# Designing a nanobody against a Subtercola boreus transposase

The target is a transposase from Subtercola boreus, possibly just one domain of it.

Target sequence: MVGEPETLSAFELDLDNELITYDPKPKKARAWVRYGGRPMKVNVYVLAFTADAVRIRWVNREKNRQEAWVWRPAVENAPWVEL

Starting nanobody, numbered sequentially along the chain: QVQLQESGGGLVQAGGSLRLSCAASGGISSINYMGWFRQAPGKEREFVAASRWNGGSTYYADSVRGRFTISRDNAKNTVYLEMNSLKPEDTAVYYCAAIVISSSGGGFPYPKHFWGQGTQVTVSS

Co-folded model of the target and the binder:
């Protein structure tokens, strides 16, 4: 079963009080994400960020586009890994 | 260069508690977050919790929120993970991480991770 990725809630993000920076040229990174208890490390584009949170985009094994907000420590400055 | 030393792991029954410690040395003024990851056998390492080094904000993975508490003692350059209501699925090697935010010209300030050696936590049913 492939569920939805865990993503930060509106309360955790506090977007009414956080400045979102959008990157017009999204950068590549690696990120730790979680699907219903299953941890994964994925190749992502960084789309946007606040001081402590990052919006990331990736493609799962079923070729479906995925997006989530994660805490900044869950993003890593690393080159994409070929699968 | 920052160095990390974890302690406090061990064997505990389900429902029990443990407190992990991680002492940092070297490079301390450059740290933006201190935190914990874990890696269960045969699984990918995963984020557990982090604390801003300055300012006191804390962040948790959904799987541990309400059960785990991260805290720090800046005088000792130490971060703690208080783990309560432990479950067998919490069994893993727990890694301390120091996270340094640096700009690499042209935008997103990327996190760079520095890792401790890990401490084993085993939760028996």
């Amino acid at each position: 079963m492939v569920g939805e990725p865990e993503t930060l809630s509106a309360f955790e993000l506090d977007l009414d009080n956080e400045l979102i920076t959008y990157d017009p040229k999204p950068k590549k990174a690696r990120a730790w994400v979680r699907y219903g208890g299953r941890p994964m490390k994925v190749n992502v584009y960084v789309l946007a960020f606040t001081a402590d949170a990052v919006r990331i985009r990736w493609v799962n094994r079923e070729k479906n586009r995925q997006e989530a907000w994660v805490w900044r420590p869950a993003v890593e400055n690393a080159p994409w890994v070929e699968l | 260069q920052v160095q990390l030393q974890e302690s406090g792991g061990g064997l505990v029954q389900a429902g029990g508690s443990l407190r992990l410690s991680c002492a940092a040395s070297g490079g301390i003024s450059s740290i933006n977050y201190m935190g914990w990851f874990r890696q269960a056998p045969g699984k990918e390492r995963e984020f557990v919790a982090a604390s801003r080094w300055n300012g006191g904000s804390t962040y948790y993975a959904d799987s541990v929120r309400g059960r785990f508490t991260i805290s720090r003692d800046n005088a000792k350059n130490t971060v703690y993970l208080e783990m309560n209501s432990l479950k067998p699925e919490d069994t893993a090697v727990y890694y301390c991480a120091a996270i340094v935010i640096s700009s690499s010209g042209g935008g997103f300030p990327y996190p760079k991770h520095f890792w401790g050696q890990g401490t084993q936590v085993t939760v028996s049913s």

Every structure here is predicted, and every verdict on binding is computed from those structures rather than measured.

## 1. Position 108

What happens with tyrosine in place of Phe108, in the binder's CDR3? The modelled interaction gets weaker, so the starting design remains the incumbent, the best design so far. Phenylalanine packs against the target's Val46, Phe49, Val54, Arg72 and Val75. Tyrosine lets go of Val75, and the binder's Pro109 loses its backbone hydrogen bond to Arg72. In this version of the loop, a hydroxyl may fit awkwardly against so nonpolar a patch.

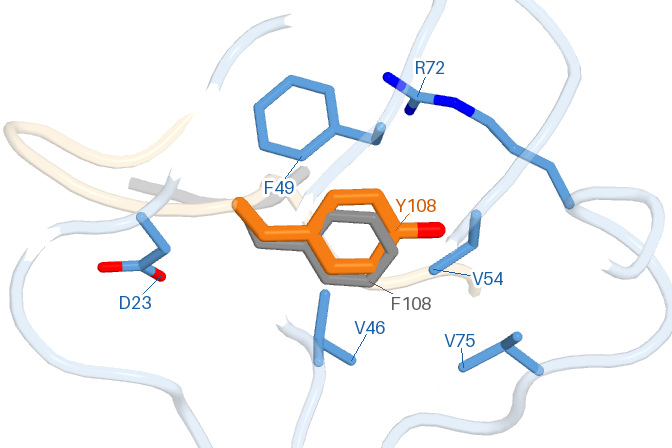
Tyrosine (orange) in place of Phe108 (gray), with target residues including Val46, Phe49, Val54 and Arg72 in blue. In every panel, a dashed line is a polar contact in that particular model; some don't hold up in repeat predictions, and the text doesn't count them.

## 2. Position 111

How does alanine fare in place of Pro111, also in CDR3? This mutation is expected to reduce affinity sharply and is dropped. Proline rests on the target's Arg72 and Val75 while its backbone hydrogen bonds to that of Asn77. With alanine, no reliable binding arrangement emerges. Proline's ring restricts the backbone, so it may be shaping the loop as well as packing.

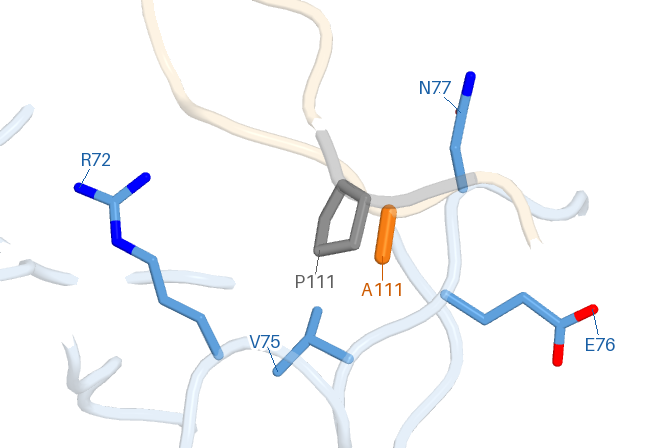
Alanine in place of Pro111, with the target's Arg72, Val75, Glu76 and Asn77.

## 3. Position 111

And tyrosine in place of Pro111? The modelled interaction again gets much weaker, and proline stays. The prediction cannot place this candidate convincingly either. Since both a small and a large replacement suffer, proline's geometry probably matters more than its bulk.

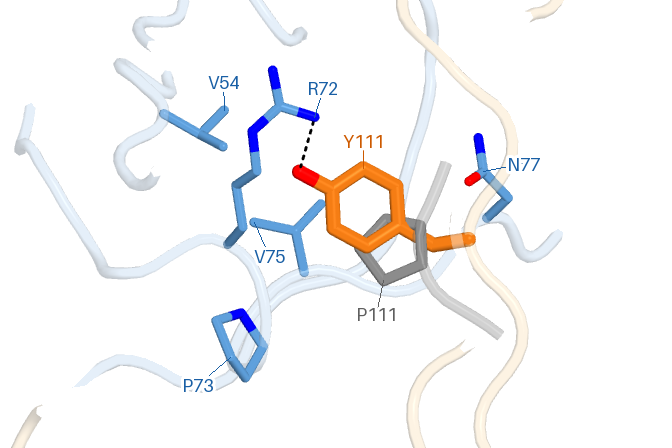
Tyrosine in place of Pro111, with target residues including Arg72, Val75 and Asn77.

## 4. Position 112

What about aspartate in place of the binder's Lys112, next along the loop? The mutation is expected to enhance affinity, and this candidate becomes the incumbent. Lysine has no lasting contact with the target, whereas aspartate packs against and hydrogen bonds to the target's Asn77. A short hydrogen bond acceptor seems to suit this partner, enough to offset lost packing on the target's Ala29 and Glu76.

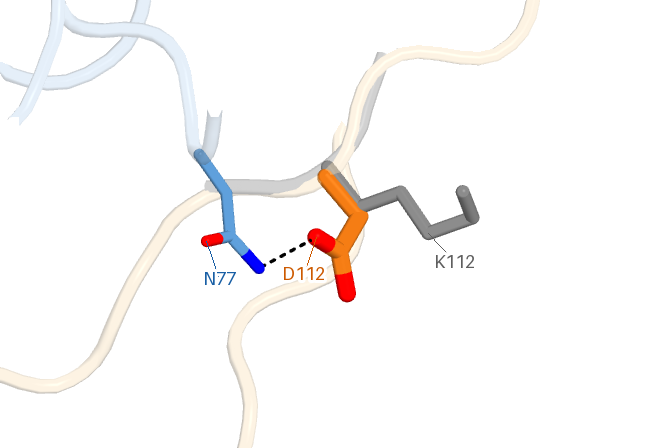
Aspartate in place of Lys112, with the target's Asn77.

## 5. Positions 99, 111 and 112

What follows from three CDR3 mutations: leucine in place of Ile99, threonine in place of Pro111 and glutamate in place of Asp112? The modelled interaction gets far weaker, and none is kept. Leucine preserves the contact with the target's Pro73. Threonine keeps the backbone bond to the target's Asn77 but loses proline's packing on Arg72 and Val75, while the longer glutamate has no stable hold on Asn77. Either loss could contribute.

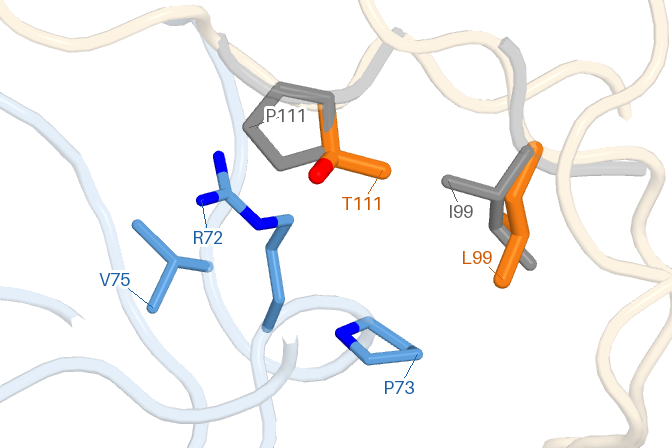
Threonine in place of Pro111 and leucine in place of Ile99, with the target's Arg72, Pro73 and Val75.

## 6. Position 108

With Asp112 now in the binder, how does tyrosine do in place of Phe108? It is again expected to reduce affinity and is set aside. Phenylalanine here touches the target's Lys27, Val46, Phe49, Val54 and Val75, but tyrosine retains only Val46 and Phe49. The binder's Ile101, Pro109 and Tyr110 also lose contacts, which suggests that the loop sits less snugly.

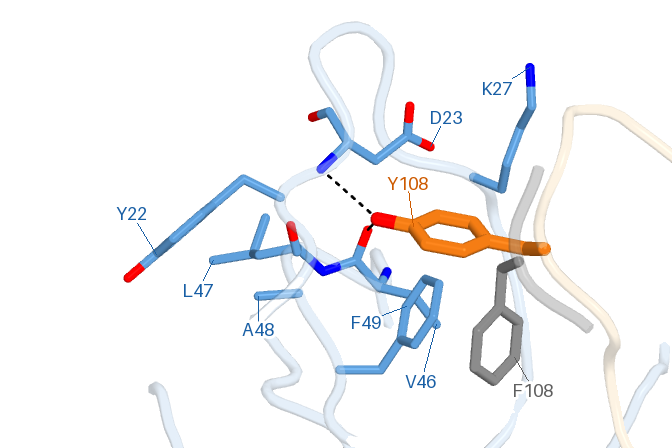
Tyrosine in place of Phe108, with target residues including Lys27, Val46 and Phe49.

## 7. Positions 32, 108 and 110

Suppose the binder takes aspartate in place of Asn32 in CDR1, tyrosine in place of Phe108 and isoleucine in place of Tyr110: what then? The modelled interaction gets stronger, and all three pass into the new incumbent.

Neither side chain at 32 touches the target consistently. Tyr108 keeps the target's Lys27, Val46 and Phe49, exchanges Val54 and Val75 for Asp23 and Pro26, and hydrogen bonds to the backbone of Val46. Ile110 gives up a hydrogen bond to the backbone of the target's Lys28 but extends its packing from Asn77 to Lys27, Ala29 and Val46. A smaller neighbor may give Tyr108 room, although no single mutation can be credited.

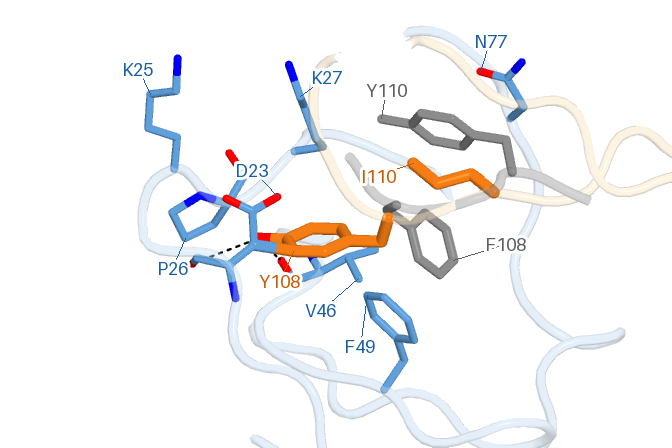
Tyrosine in place of Phe108 and isoleucine in place of Tyr110, with target residues including Lys27, Val46, Phe49 and Asn77.

## 8. Position 101

Does leucine in place of Ile101, in CDR3, make a difference? It is expected to enhance affinity and joins the incumbent. Both isomers pack on the target's Arg72, so that contact does not explain the gain. Elsewhere, the binder's Tyr108 leaves the target's Asp23 and Lys27, reaches Val54, and moves its hydrogen bond from the backbone of Val46 to that of Thr50. The binder's Tyr60 gains a backbone hydrogen bond to the target's Trp71. Moving the side chain's branch point may let the interface settle differently.

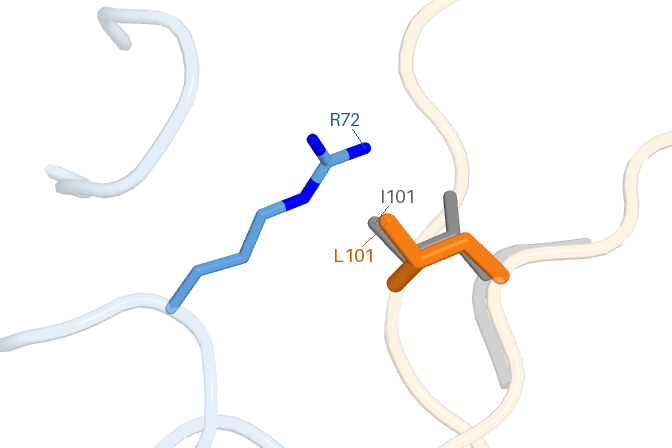
Leucine in place of Ile101, with the target's Arg72.

## 9. Position 99

What does a similar swap do, leucine in place of the binder's Ile99? Predicted affinity is essentially unchanged, and the incumbent keeps isoleucine. Both side chains lie against the target's Pro73, which appears to accept either shape. This hints that leucine was not the main trouble in the fifth candidate.

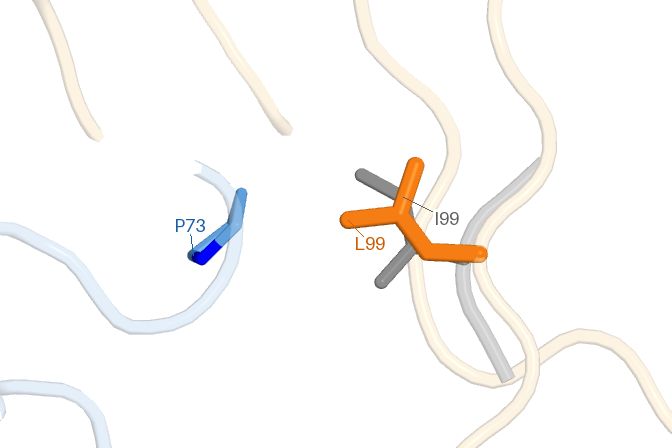
Leucine in place of Ile99, with the target's Pro73.

## 10. Position 113

How about tyrosine in place of His113, in CDR3? The modelled interaction weakens greatly, and histidine is retained. It packs against the target's Trp32 and Glu76 and hydrogen bonds to the backbone of Pro73. Tyrosine yields no dependable model of the complex, perhaps because its longer side chain cannot make that bond in the same space.

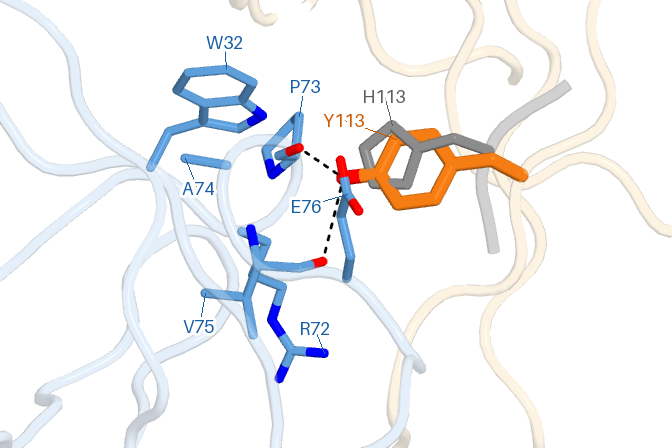
Tyrosine in place of His113, with target residues including Trp32, Pro73 and Glu76.

## 11. Positions 52, 108 and 110

What if the binder has asparagine in place of Arg52 in CDR2, and also in place of Tyr108 and Ile110? The combination is expected to reduce affinity severely and is discarded. Arginine's salt bridge to the target's Asp52 dwindles to a glancing contact. Asn108 touches only the target's Lys27, abandoning Phe49, Val54, Arg72 and tyrosine's hydrogen bonds. Asn110 keeps the target's Asn77 and bonds to the backbone of Lys28, but loses Val46, Val75 and Glu76. Small polar amides probably replace neither the charge nor the nonpolar surface, though the effects cannot be separated.

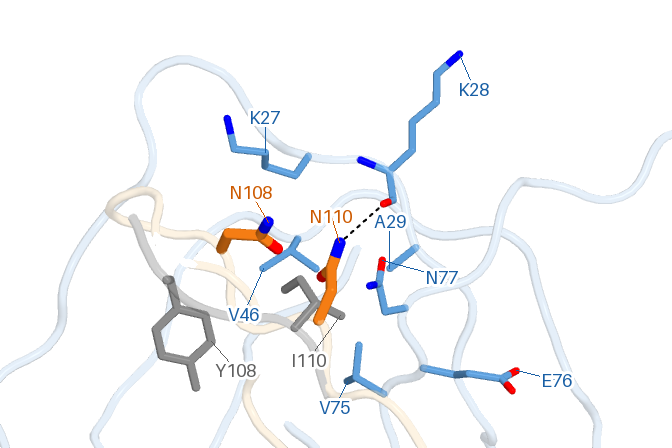
Asparagine in place of Ile110 and Tyr108, with target residues including Lys27, Lys28, Val46 and Asn77.

## 12. Position 33

What comes of glutamine in place of Tyr33, in CDR1? The modelled interaction gets much weaker, so tyrosine stays. It hydrogen bonds to the target's Asp52 and packs on both Asp52 and Pro73, whereas the glutamine candidate finds no trustworthy placement. Glutamine can donate hydrogen bonds too, so the rigid ring is probably what is missed.

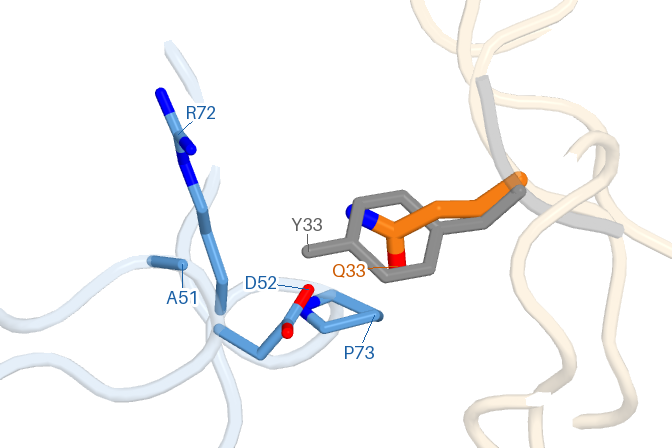
Glutamine in place of Tyr33, laid onto the earlier design's pose, with the target's Ala51, Asp52, Arg72 and Pro73.

## 13. Position 50

Next, what does isoleucine do in place of Ala50, in CDR2? A large drop in affinity is predicted, and the incumbent stands. Both residues touch the target's Pro73, but with isoleucine the binder's Phe47 loses its packing on the target's Pro73 and Ala74. The extra bulk probably props the surfaces apart.

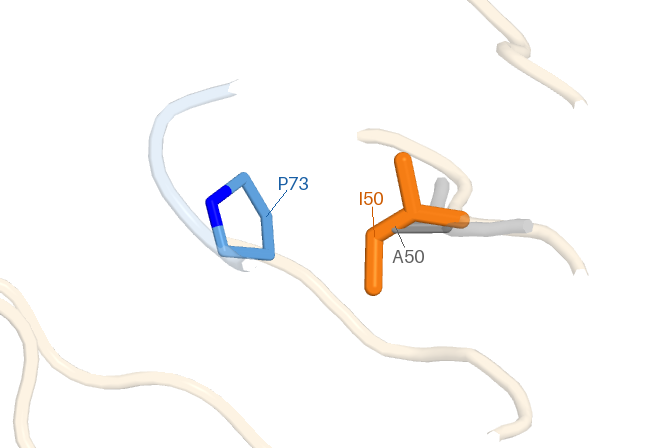
Isoleucine in place of Ala50, with the target's Pro73.

## 14. Position 108

Where does tryptophan in place of the binder's Tyr108 lead? It is expected to reduce affinity and is not adopted. Tyrosine packs on the target's Phe49, Val54 and Arg72, and hydrogen bonds to Arg72 and the backbones of Thr50 and Ala53. Tryptophan lies against Asp23, Val46 and Phe49 with none of those bonds. The double ring apparently cannot take tyrosine's seat.

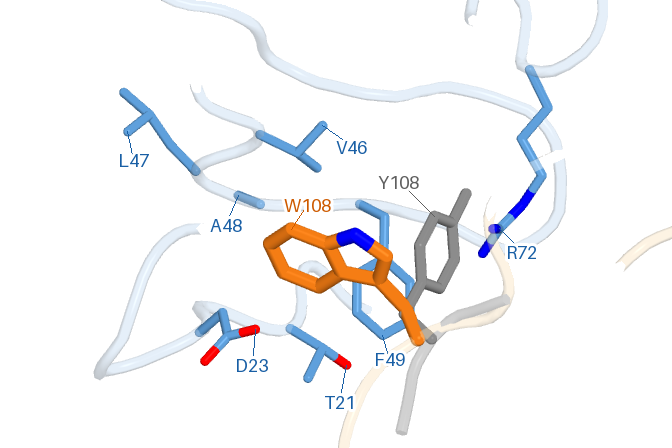
Tryptophan in place of Tyr108, with target residues including Asp23, Val46, Phe49 and Arg72.

## 15. Positions 101, 108 and 112

How does CDR3 fare with phenylalanine in place of both Leu101 and Tyr108, and leucine in place of Asp112? The modelled interaction gets far weaker, and all three are left behind. Phe101 still meets the target's Arg72, Phe108 covers Val46, Phe49, Val54 and Arg72, and Leu112 touches Asn77. However, the hydrogen bonds from positions 108 and 112 are gone. Packing alone seems a poor substitute, though the bulkier residue at 101 may share the blame.

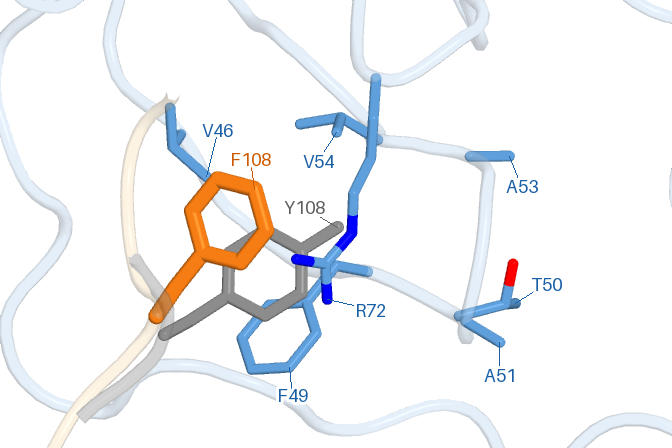
Phenylalanine in place of Tyr108, with target residues including Phe49, Thr50, Ala53, Val54 and Arg72.

## 16. Position 108

And methionine in place of the binder's Tyr108? This mutation is expected to reduce affinity, leaving the incumbent as it is. Methionine keeps only the target's Phe49 and makes none of tyrosine's hydrogen bonds, while the binder's Ile110 slips off the target's Val75 and Glu76. A flexible chain seems to anchor this loop less well than a ring with a polar tip.

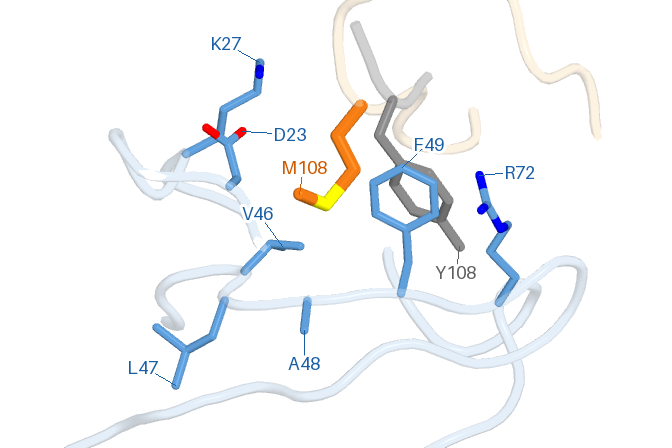
Methionine in place of Tyr108, with target residues including Val46, Phe49 and Arg72.

## 17. Positions 52, 99 and 108

What results when the binder carries phenylalanine in place of Arg52, leucine in place of Ile99 and histidine in place of Tyr108? Predicted affinity falls steeply, and the candidate is rejected. It has no credible bound structure from which to read contacts. Phenylalanine cannot form the salt bridge to the target's Asp52, and histidine lacks tyrosine's reach. Leucine at 99 is neutral alone, so suspicion falls on the other two.

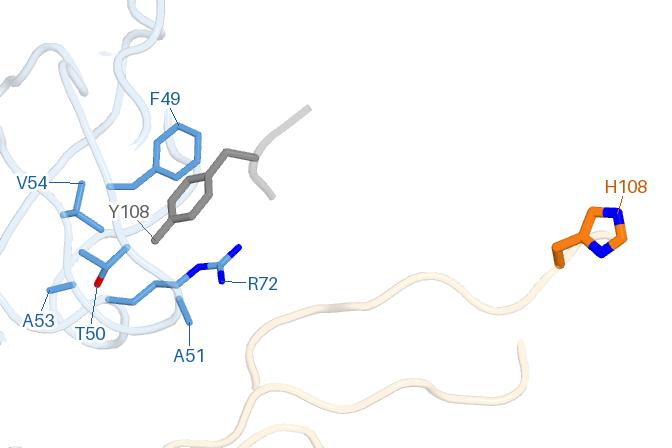
Histidine in place of Tyr108, laid onto the earlier design's pose, with target residues including Phe49, Thr50, Val54 and Arg72.

## 18. Position 59

What is the effect of phenylalanine in place of Tyr59, in CDR2? The modelled interaction stays about as strong, and the incumbent keeps tyrosine. The ring still packs on the target's Asp52 and Trp71, losing only its hydrogen bond to Asp52. That bond may be dispensable because the binder's Tyr33 and Arg52 also engage this carboxylate.

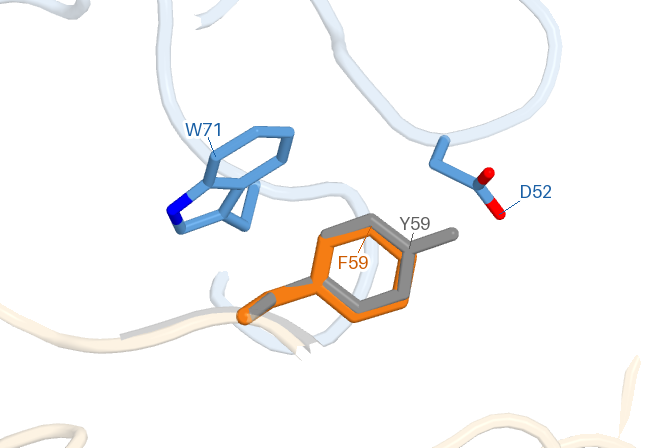
Phenylalanine in place of Tyr59, with the target's Asp52 and Trp71.

## What this target wants

The best design is the eighth candidate, carrying Asp32, Leu101, Tyr108, Ile110 and Asp112. Its interface is confidently modelled, and its predicted affinity is far above that of the start.

Final sequence: QVQLQESGGGLVQAGGSLRLSCAASGGISSIDYMGWFRQAPGKEREFVAASRWNGGSTYYADSVRGRFTISRDNAKNTVYLEMNSLKPEDTAVYYCAAIVLSSSGGGYPIPDHFWGQGTQVTVSS

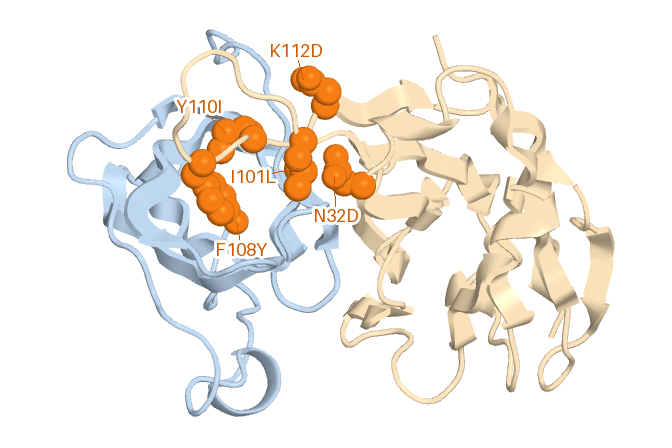
The whole final complex, with the target pale blue, the binder pale orange and side chains that differ from the start as orange spheres.

In CDR3, the predictions favor Pro111 and His113 along the target's stretch from Arg72 to Asn77, with a short acceptor, aspartate, at 112. They favor leucine at 101 and accept leucine or isoleucine at 99. Position 108 wants an aromatic ring against the target's Phe49 and Val54. Phenylalanine does better in the original loop, while tyrosine, with its hydrogen bonds, is favored in the design that also carries Asp32 and Ile110.

Around the target's Asp52 and Pro73, the predictions favor tyrosine at binder position 33, a small side chain at 50 and tyrosine or phenylalanine at 59. The binder's Arg52 looks worth keeping for its salt bridge, although it is never changed alone. Framework contacts, including Phe37 and Trp115 on the target's Trp32 and salt bridges to its Arg34 and Glu12, remain untested.

The predictions argue against replacing the binder's Pro111, enlarging Ala50 or His113, removing the ring of Tyr33, or trading hydrogen bonds at 108 and 112 for nonpolar packing alone.